The target was a CAP domain-containing protein from Micromonosporaceae: MTENKALTAAARTHSAWMAQTGTFSHTGNAGSNFVARAKAAGYAKPSAENIAYGYRTADTVVQGWMNSTGHRTNILNCKSTTVGVGVVFSASGTPYYTQDFGF

The starting binder was a nanobody: QVQLQESGGGLVQAGGSLRLSCVASGRTFRIDSAVWFRQAPGKERKFVAAILGGITNYAESVKGRFTISRDNAKNTVHLQMNSLKPEDTAVYYCHSDDLDYYEGYWGKGTQVTVSS

Predicted structure:
């Protein structure tokens, strides 16, 4: 999988919104879902999204996603060709993670 | 339709213990990850504990006192709360991610009250 700058921007923006508002959800600013956020960032064909909260390092969050059946399926989807990841820390130092995939 | 339901709250003296449970009522929704939050009156919801793929994480204020766990056979997530303090008084909510709909479910909350 190849990093995509539009997906990375969408993922960072969602993580920033979650960190700013304290809301942990796939539903984001203005009621947006990940499809709307990716398209607004310029990516036409988003495929999946994973989120996580509070984990100290990227390695621990990826391990958690890989051990979770639904999240692992999003990572291993062979139809996805691109990925973007955003992590943003809240004012209290808590990390919010978003991982967006595209076809 | 999936509903999460918390249980196990109540009134307990400081130093006591409670075990919270979070169950899903939908047959097609398996709790694979979960986050516990708590909300005291007039305060924002605060993170308590998370479990994701067996990897756990805790708020600093509850480390060593609270343990999150998942029982796959019963499709249930638990929060064992030991050495409770009056500062732990709050409504406790569970949240679990549903990737089929790219959203999550919240329970209605269970009240925990710790008296001195």

The site combined helical residues, including Trp65 and His71, with a strand bearing Tyr53 and loops bearing Phe24, His26 and Tyr55. All three nanobody binding loops (CDR1 to CDR3) and some framework residues met it. Numbering is sequential along each chain and follows no antibody scheme. Every structure and outcome was computed, and none was measured experimentally.

The first step put glutamate in place of Ser33, a CDR1 residue that grazed target His71. Computed binding went down relative to the parent sequence, the best design so far. No reliable pose emerged, but a longer side chain may have been hard to accommodate.

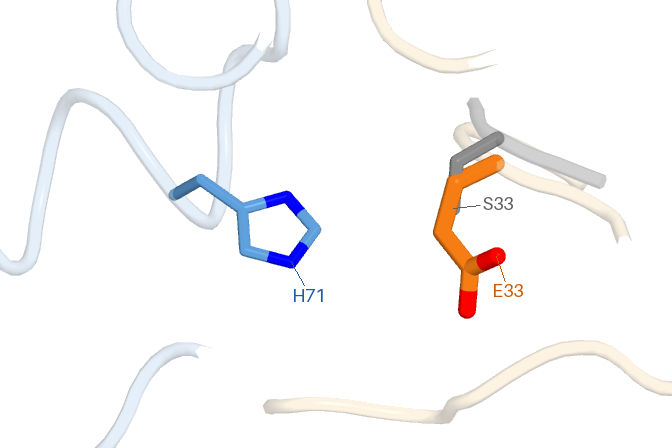
Glutamate in place of Ser33 near His71, with the old side chain gray, the new one orange and target residues blue. Only one of the repeated predictions is pictured each time, with dashes for its possible hydrogen bonds; the text goes by what most predictions agree on, which may be fewer bonds.

Next came tryptophan in place of CDR3 Tyr102, which lay against target His26, Phe34, Ala48 and Glu49 and hydrogen-bonded to Asn74. Predicted affinity fell. The new contacts were uncertain; the bulkier ring, lacking a hydroxyl, probably fitted less well.

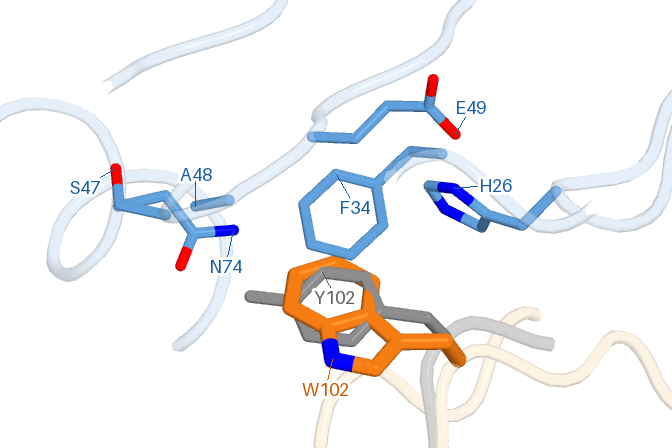
Tryptophan in place of Tyr102, near target His26, Phe34 and Asn74.

The third step tried alanine in place of CDR1 Val35, which rested on target Phe24. The variant scored below the parent sequence and could not be placed reliably. Removing two methyl groups plausibly loosened the hydrophobic packing.

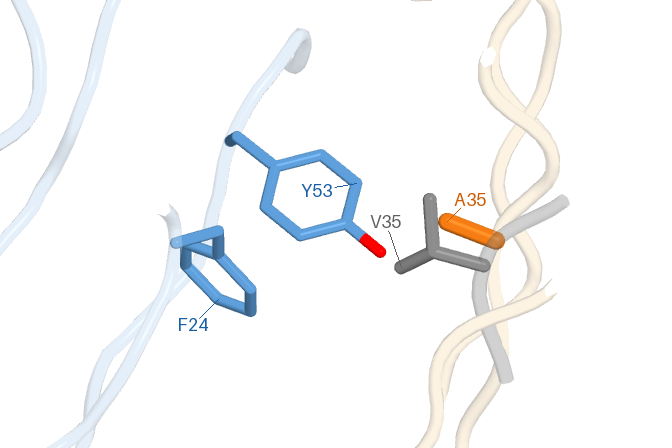
Alanine in place of Val35, near target Phe24 and Tyr53.

The fourth step combined glutamine in place of both Leu52 and Leu99, serine in place of Ile55 and tryptophan in place of Tyr102. In CDR2, Leu52 and Ile55 covered target Tyr55 and Gly64, while the CDR3 pair touched target His26. Together the edits were predicted to weaken binding. The pose was unresolved, and although lost hydrophobic surface was a likely cause, the tryptophan had also been unfavorable alone.

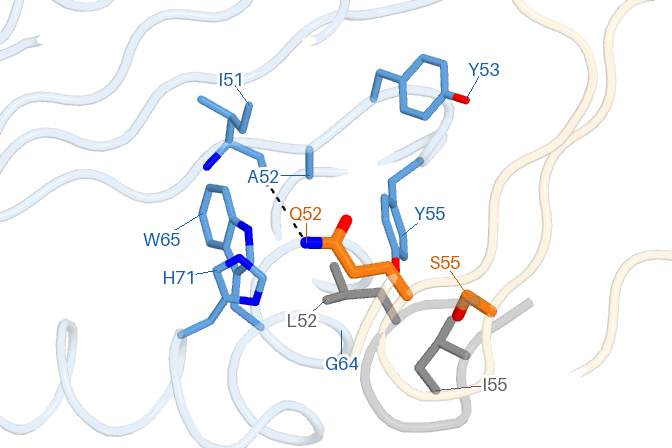
Glutamine and serine in place of Leu52 and Ile55, near target Tyr55 and Trp65.

Isoleucine in place of Leu52 followed, altering a side chain that touched target Tyr55, Gly64, Trp65 and His71. Predicted affinity rose, and this variant became the parent sequence. Isoleucine kept a backbone hydrogen bond to Tyr55 and all the packing except that on His71. It preserved hydrophobic character beside aromatic rings, but the contacts did not explain the gain.

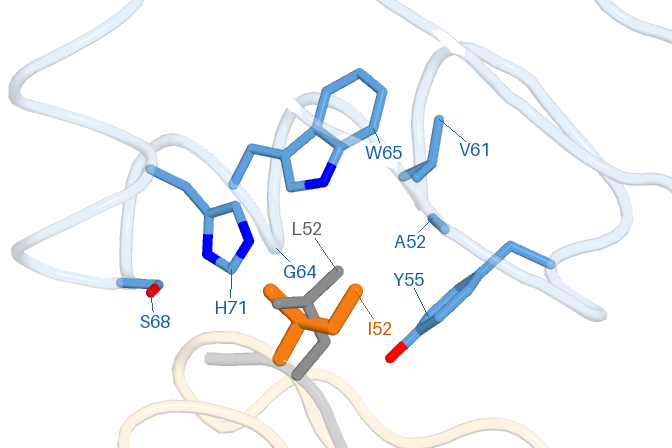
Isoleucine in place of Leu52, near target Tyr55, Trp65 and His71.

The sixth step set threonine in place of CDR3 Asp97, which hydrogen-bonded to target His71. Computed binding dropped sharply, leaving no dependable pose. The histidine probably favored a carboxylate partner, which short, neutral threonine could not supply.

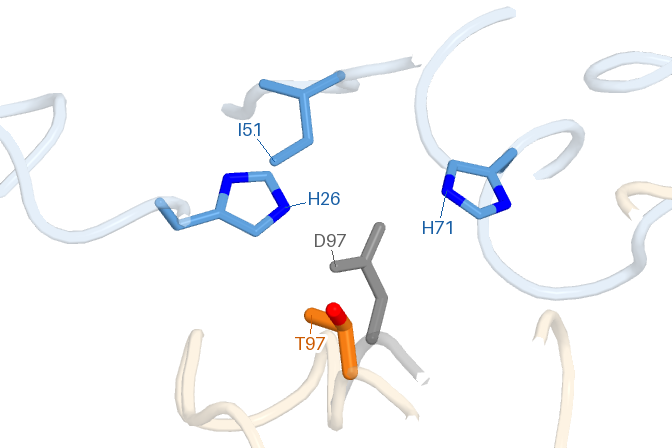
Threonine in place of Asp97, near target His26 and His71.

That threonine edit was then joined by tyrosine in place of Ile51 and glutamine in place of both Leu99 and Tyr102. Binder Ile51, in CDR2, only brushed target Tyr55, whereas the CDR3 residues engaged the patch around target His26 and His71. The combination scored far below the parent sequence. Its contacts were unclear, and threonine alone could have accounted for a large loss.

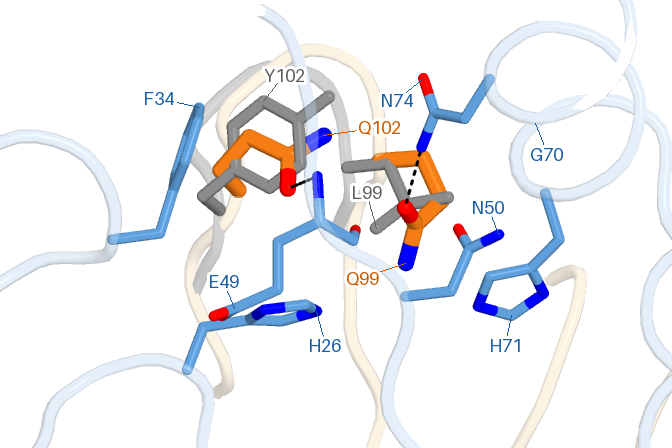
Glutamine in place of Leu99 and Tyr102, near target His26, Phe34 and His71.

The eighth step introduced glutamate in place of CDR2 Asn57, which lay on target Tyr55 and hydrogen-bonded to the backbone of target Gly54. Predicted affinity fell. Glutamate touched target Gly54, Tyr55 and Arg56, but without that hydrogen bond or a salt bridge. Elsewhere, binder Asp97 lost its bond to target His71. These losses apparently outweighed a new bond from binder Tyr102 to the backbone of target Glu49.

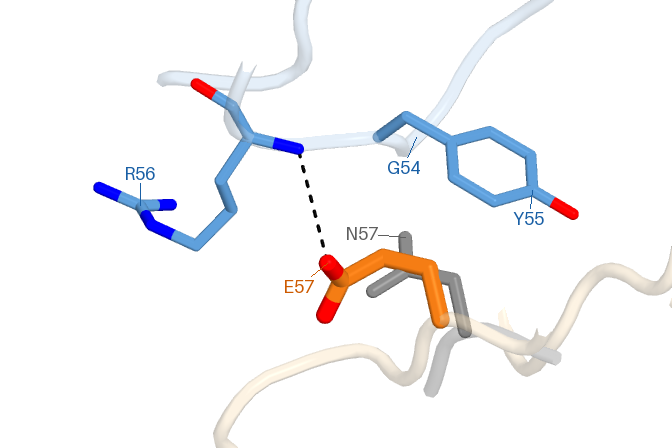
Glutamate in place of Asn57, near target Gly54, Tyr55 and Arg56.

Methionine in place of Ala34 changed a CDR1 residue with no persistent target contact. Computed binding went down steeply, and no trustworthy pose remained. Interface contacts offered no explanation, though the larger residue may have disturbed the nanobody's own packing.

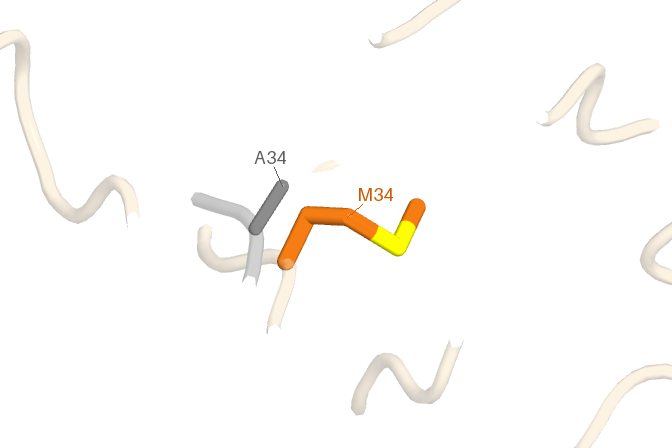
Methionine in place of Ala34, with no target residue close enough to draw.

The tenth step put glutamate in place of Asp32, threonine in place of Ile52, valine in place of Ile55 and asparagine in place of Tyr102. CDR1 Asp32 had hydrogen-bonded to target Ser68 and the backbone of Thr69 and Gly70; the isoleucines had covered target Tyr55, and Tyr102 target Phe34. The set was predicted to weaken binding greatly. Without a clear pose, reduced packing was only a possible cause, and no edit could be singled out.

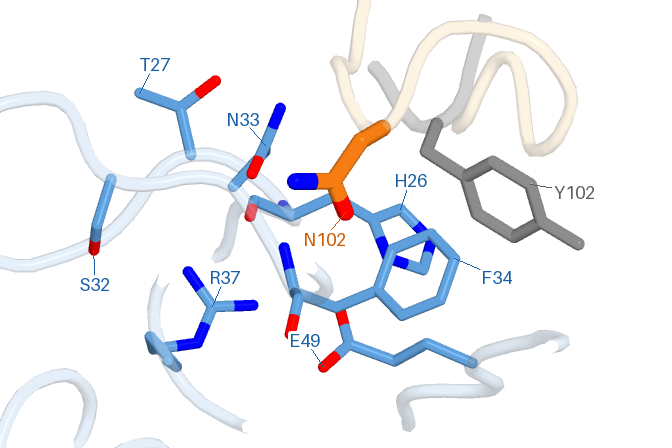
Asparagine in place of Tyr102, laid onto the earlier design's pose near target His26, Phe34 and Glu49.

Another combination had serine in place of Ile52, phenylalanine in place of Ile55, glutamate in place of Asp97 and glycine in place of Leu99. The old CDR2 pair contacted target Tyr55 and Gly64, and the CDR3 pair target His71. Predicted affinity fell heavily. The geometry was uncertain, but stripping hydrophobic side chains from both loops may have contributed.

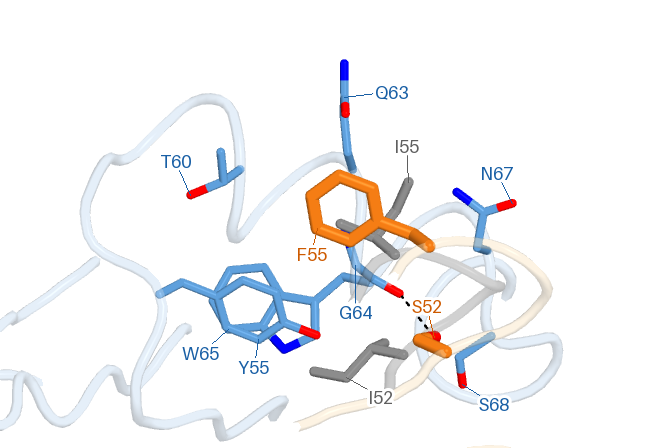
Serine and phenylalanine in place of Ile52 and Ile55, near target Tyr55, Gly64 and Trp65.

The twelfth step returned to tryptophan in place of Tyr102, which now touched target His26, Phe34 and Glu49 and still bonded to Asn74. This variant scored far below the parent sequence. Again no pose was convincing, consistent with a patch better suited to tyrosine's single ring.

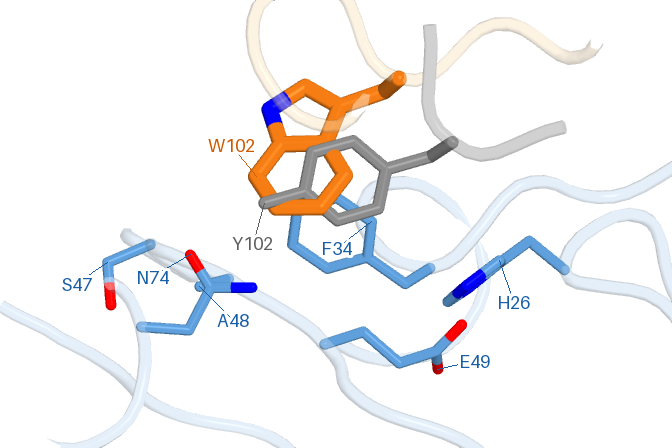
Tryptophan in place of Tyr102, near target His26, Phe34 and Glu49.

The thirteenth step brought proline in place of Ala50, serine in place of Gly54, and glutamate in place of both Asn57 and Asp97. In CDR2, Ala50 and Asn57 had touched target Tyr55, and binder Gly54 had no stable partner; Asp97 had bonded to target His71. Computed binding went up, and all four edits entered the parent sequence.

Pro50 stayed on target Tyr55, Ser54 hydrogen-bonded to target Asn67, and the longer Glu97 reached both target His26 and His71. Target Arg56 gained salt bridges to binder Glu57 and Glu60, plus a hydrogen bond to the backbone of binder Tyr58. Meanwhile, binder Gly53 lost its bond to Asn67, binder Ile55 stopped packing against Tyr55, and binder Tyr102 exchanged its bond to target Asn74 for one to the Glu49 backbone. The richer polar network probably helped, although no edit was isolated. Glu57 had been unfavorable alone, so its value may have depended on its neighbors.

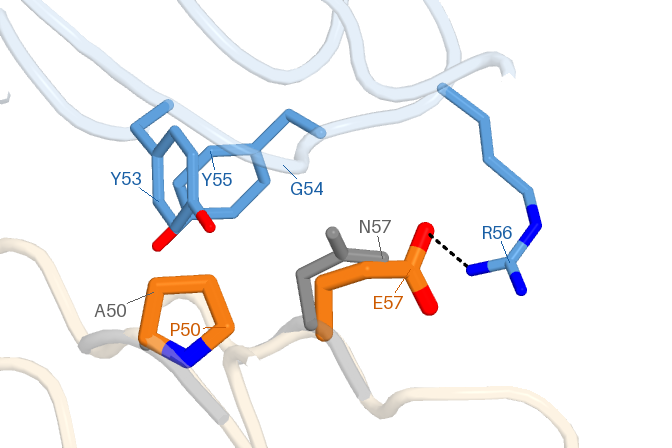
Glutamate in place of Asn57 and proline in place of Ala50, near target Tyr55 and Arg56.

Glycine was then tried in place of Asp32, which still bonded to target Ser68, Thr69 and Gly70. Predicted affinity fell sharply. Glycine merely skimmed Ser68, suggesting that the missing side chain had anchored CDR1.

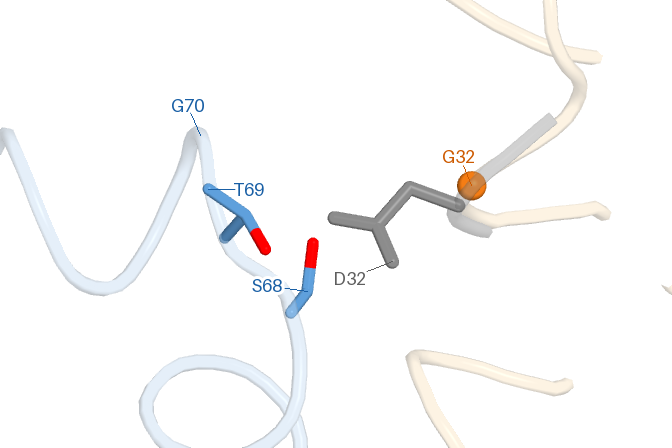
Glycine in place of Asp32, near target Ser68, Thr69 and Gly70.

The fifteenth step put asparagine in place of Ser33, still in marginal contact with target His71. The edit was predicted to weaken binding. Asparagine packed against His71, binder Glu57 bonded to the backbone of target Arg56, and binder Glu97 touched target Ile51, but binder Asp32 lost its bond to target Gly70. Despite the added contacts, a larger residue here may have shifted CDR1 unfavorably.

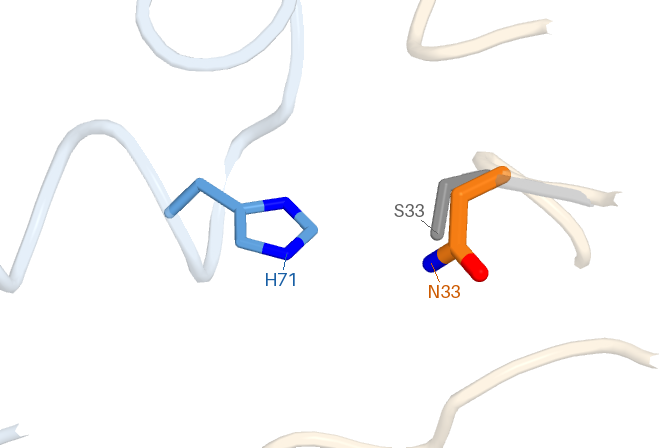
Asparagine in place of Ser33, near target His71.

Leucine in place of Ile52 restored the original residue at a position touching target Tyr55, Gly64 and Trp65. It scored above the parent sequence and was carried forward. Leucine kept those contacts and added target Ser68, while binder Asp32 settled against target Thr69. Since the opposite edit had helped earlier, the preferred shape probably depended on the surrounding residues, which had since changed.

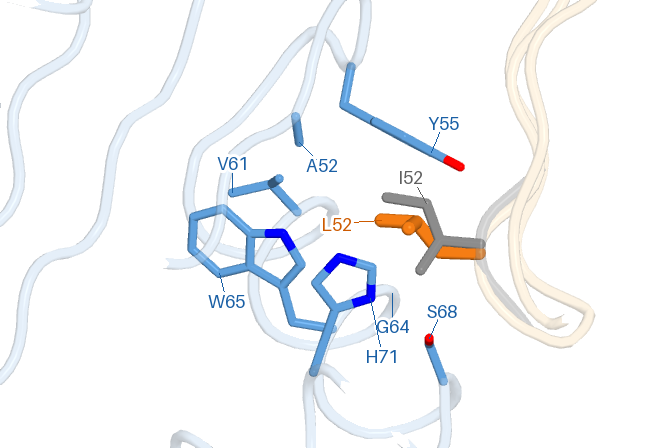
Leucine in place of Ile52, near target Tyr55, Trp65 and Ser68.

The seventeenth step set threonine in place of Asp32, which packed against target Ser68 and Thr69 and bonded to both and to Gly70. Computed binding was essentially unchanged, and the parent sequence kept aspartate. Threonine retained only the Ser68 hydrogen bond, while binder Glu57 gained contact with target Gly54. A short polar side chain reaching Ser68 seemed sufficient.

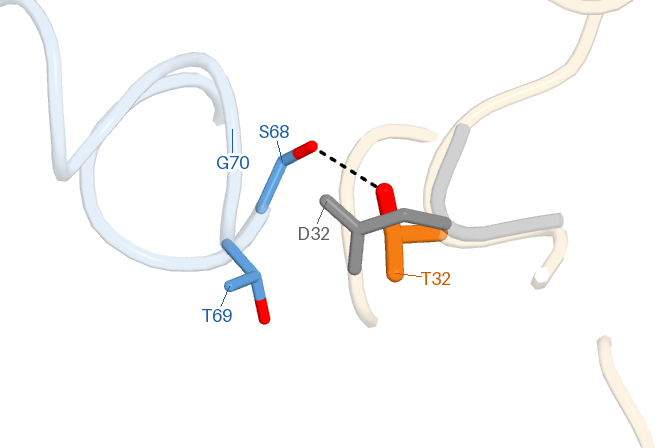
Threonine in place of Asp32, near target Ser68, Thr69 and Gly70.

Methionine in place of Asp32 altered the same link to target Ser68, Thr69 and Gly70. Predicted affinity fell. Methionine rested on Thr69 without hydrogen bonding, so packing apparently could not replace the polar anchor.

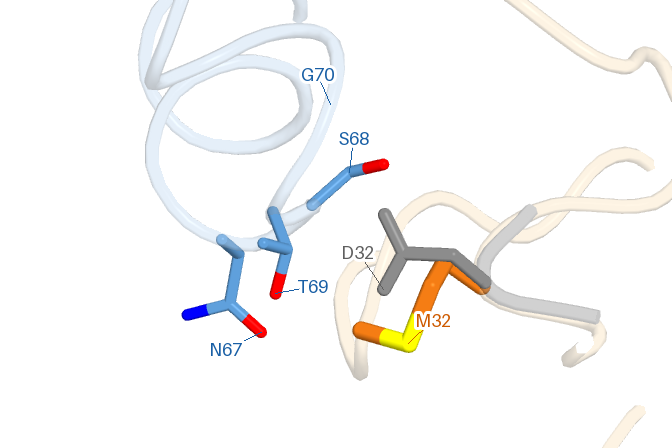
Methionine in place of Asp32, near target Asn67, Ser68, Thr69 and Gly70.

The best design came from the sixteenth step and differed from the start by Pro50, Ser54, Glu57 and Glu97. It scored far above the starting nanobody, with a confidently predicted interface. Its sequence was: QVQLQESGGGLVQAGGSLRLSCVASGRTFRIDSAVWFRQAPGKERKFVAPILGSITEYAESVKGRFTISRDNAKNTVHLQMNSLKPEDTAVYYCHSEDLDYYEGYWGKGTQVTVSS

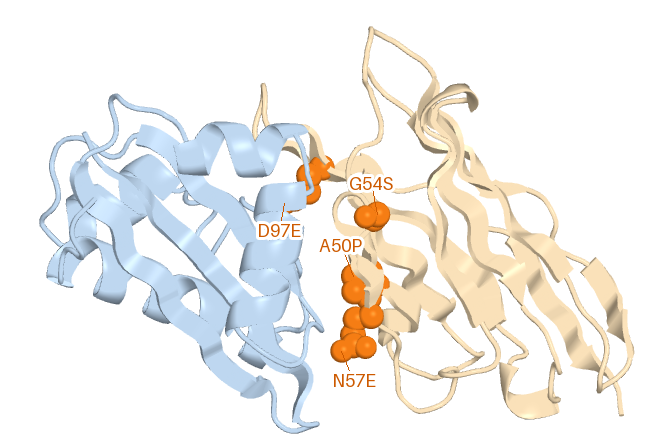
The final complex, with the target pale blue, the binder pale orange and side chains that differ from the start as orange spheres.

For this target, the predictions favored a hydrophobic center bordered by polar anchors. The center used leucine or isoleucine, depending on context, at binder position 52 against target Tyr55 and Trp65, with binder Val35, Phe37 and Phe47 on target Tyr53. In CDR3, the favored arrangement was an acidic residue at 97 and leucine at 99 facing target His26 and His71, and tyrosine at 102 against target Phe34. Binder position 32 suited a short partner for target Ser68, either aspartate or threonine. Binder Ser54 facing target Asn67 and Glu57 facing target Arg56 were supported only as a set with Pro50 and Glu97. In the binder, the predictions disfavored larger residues at 33 and 34, alanine at 35, glycine or methionine at 32, threonine at 97, tryptophan at 102, and combinations that traded several hydrophobic side chains for small or polar ones.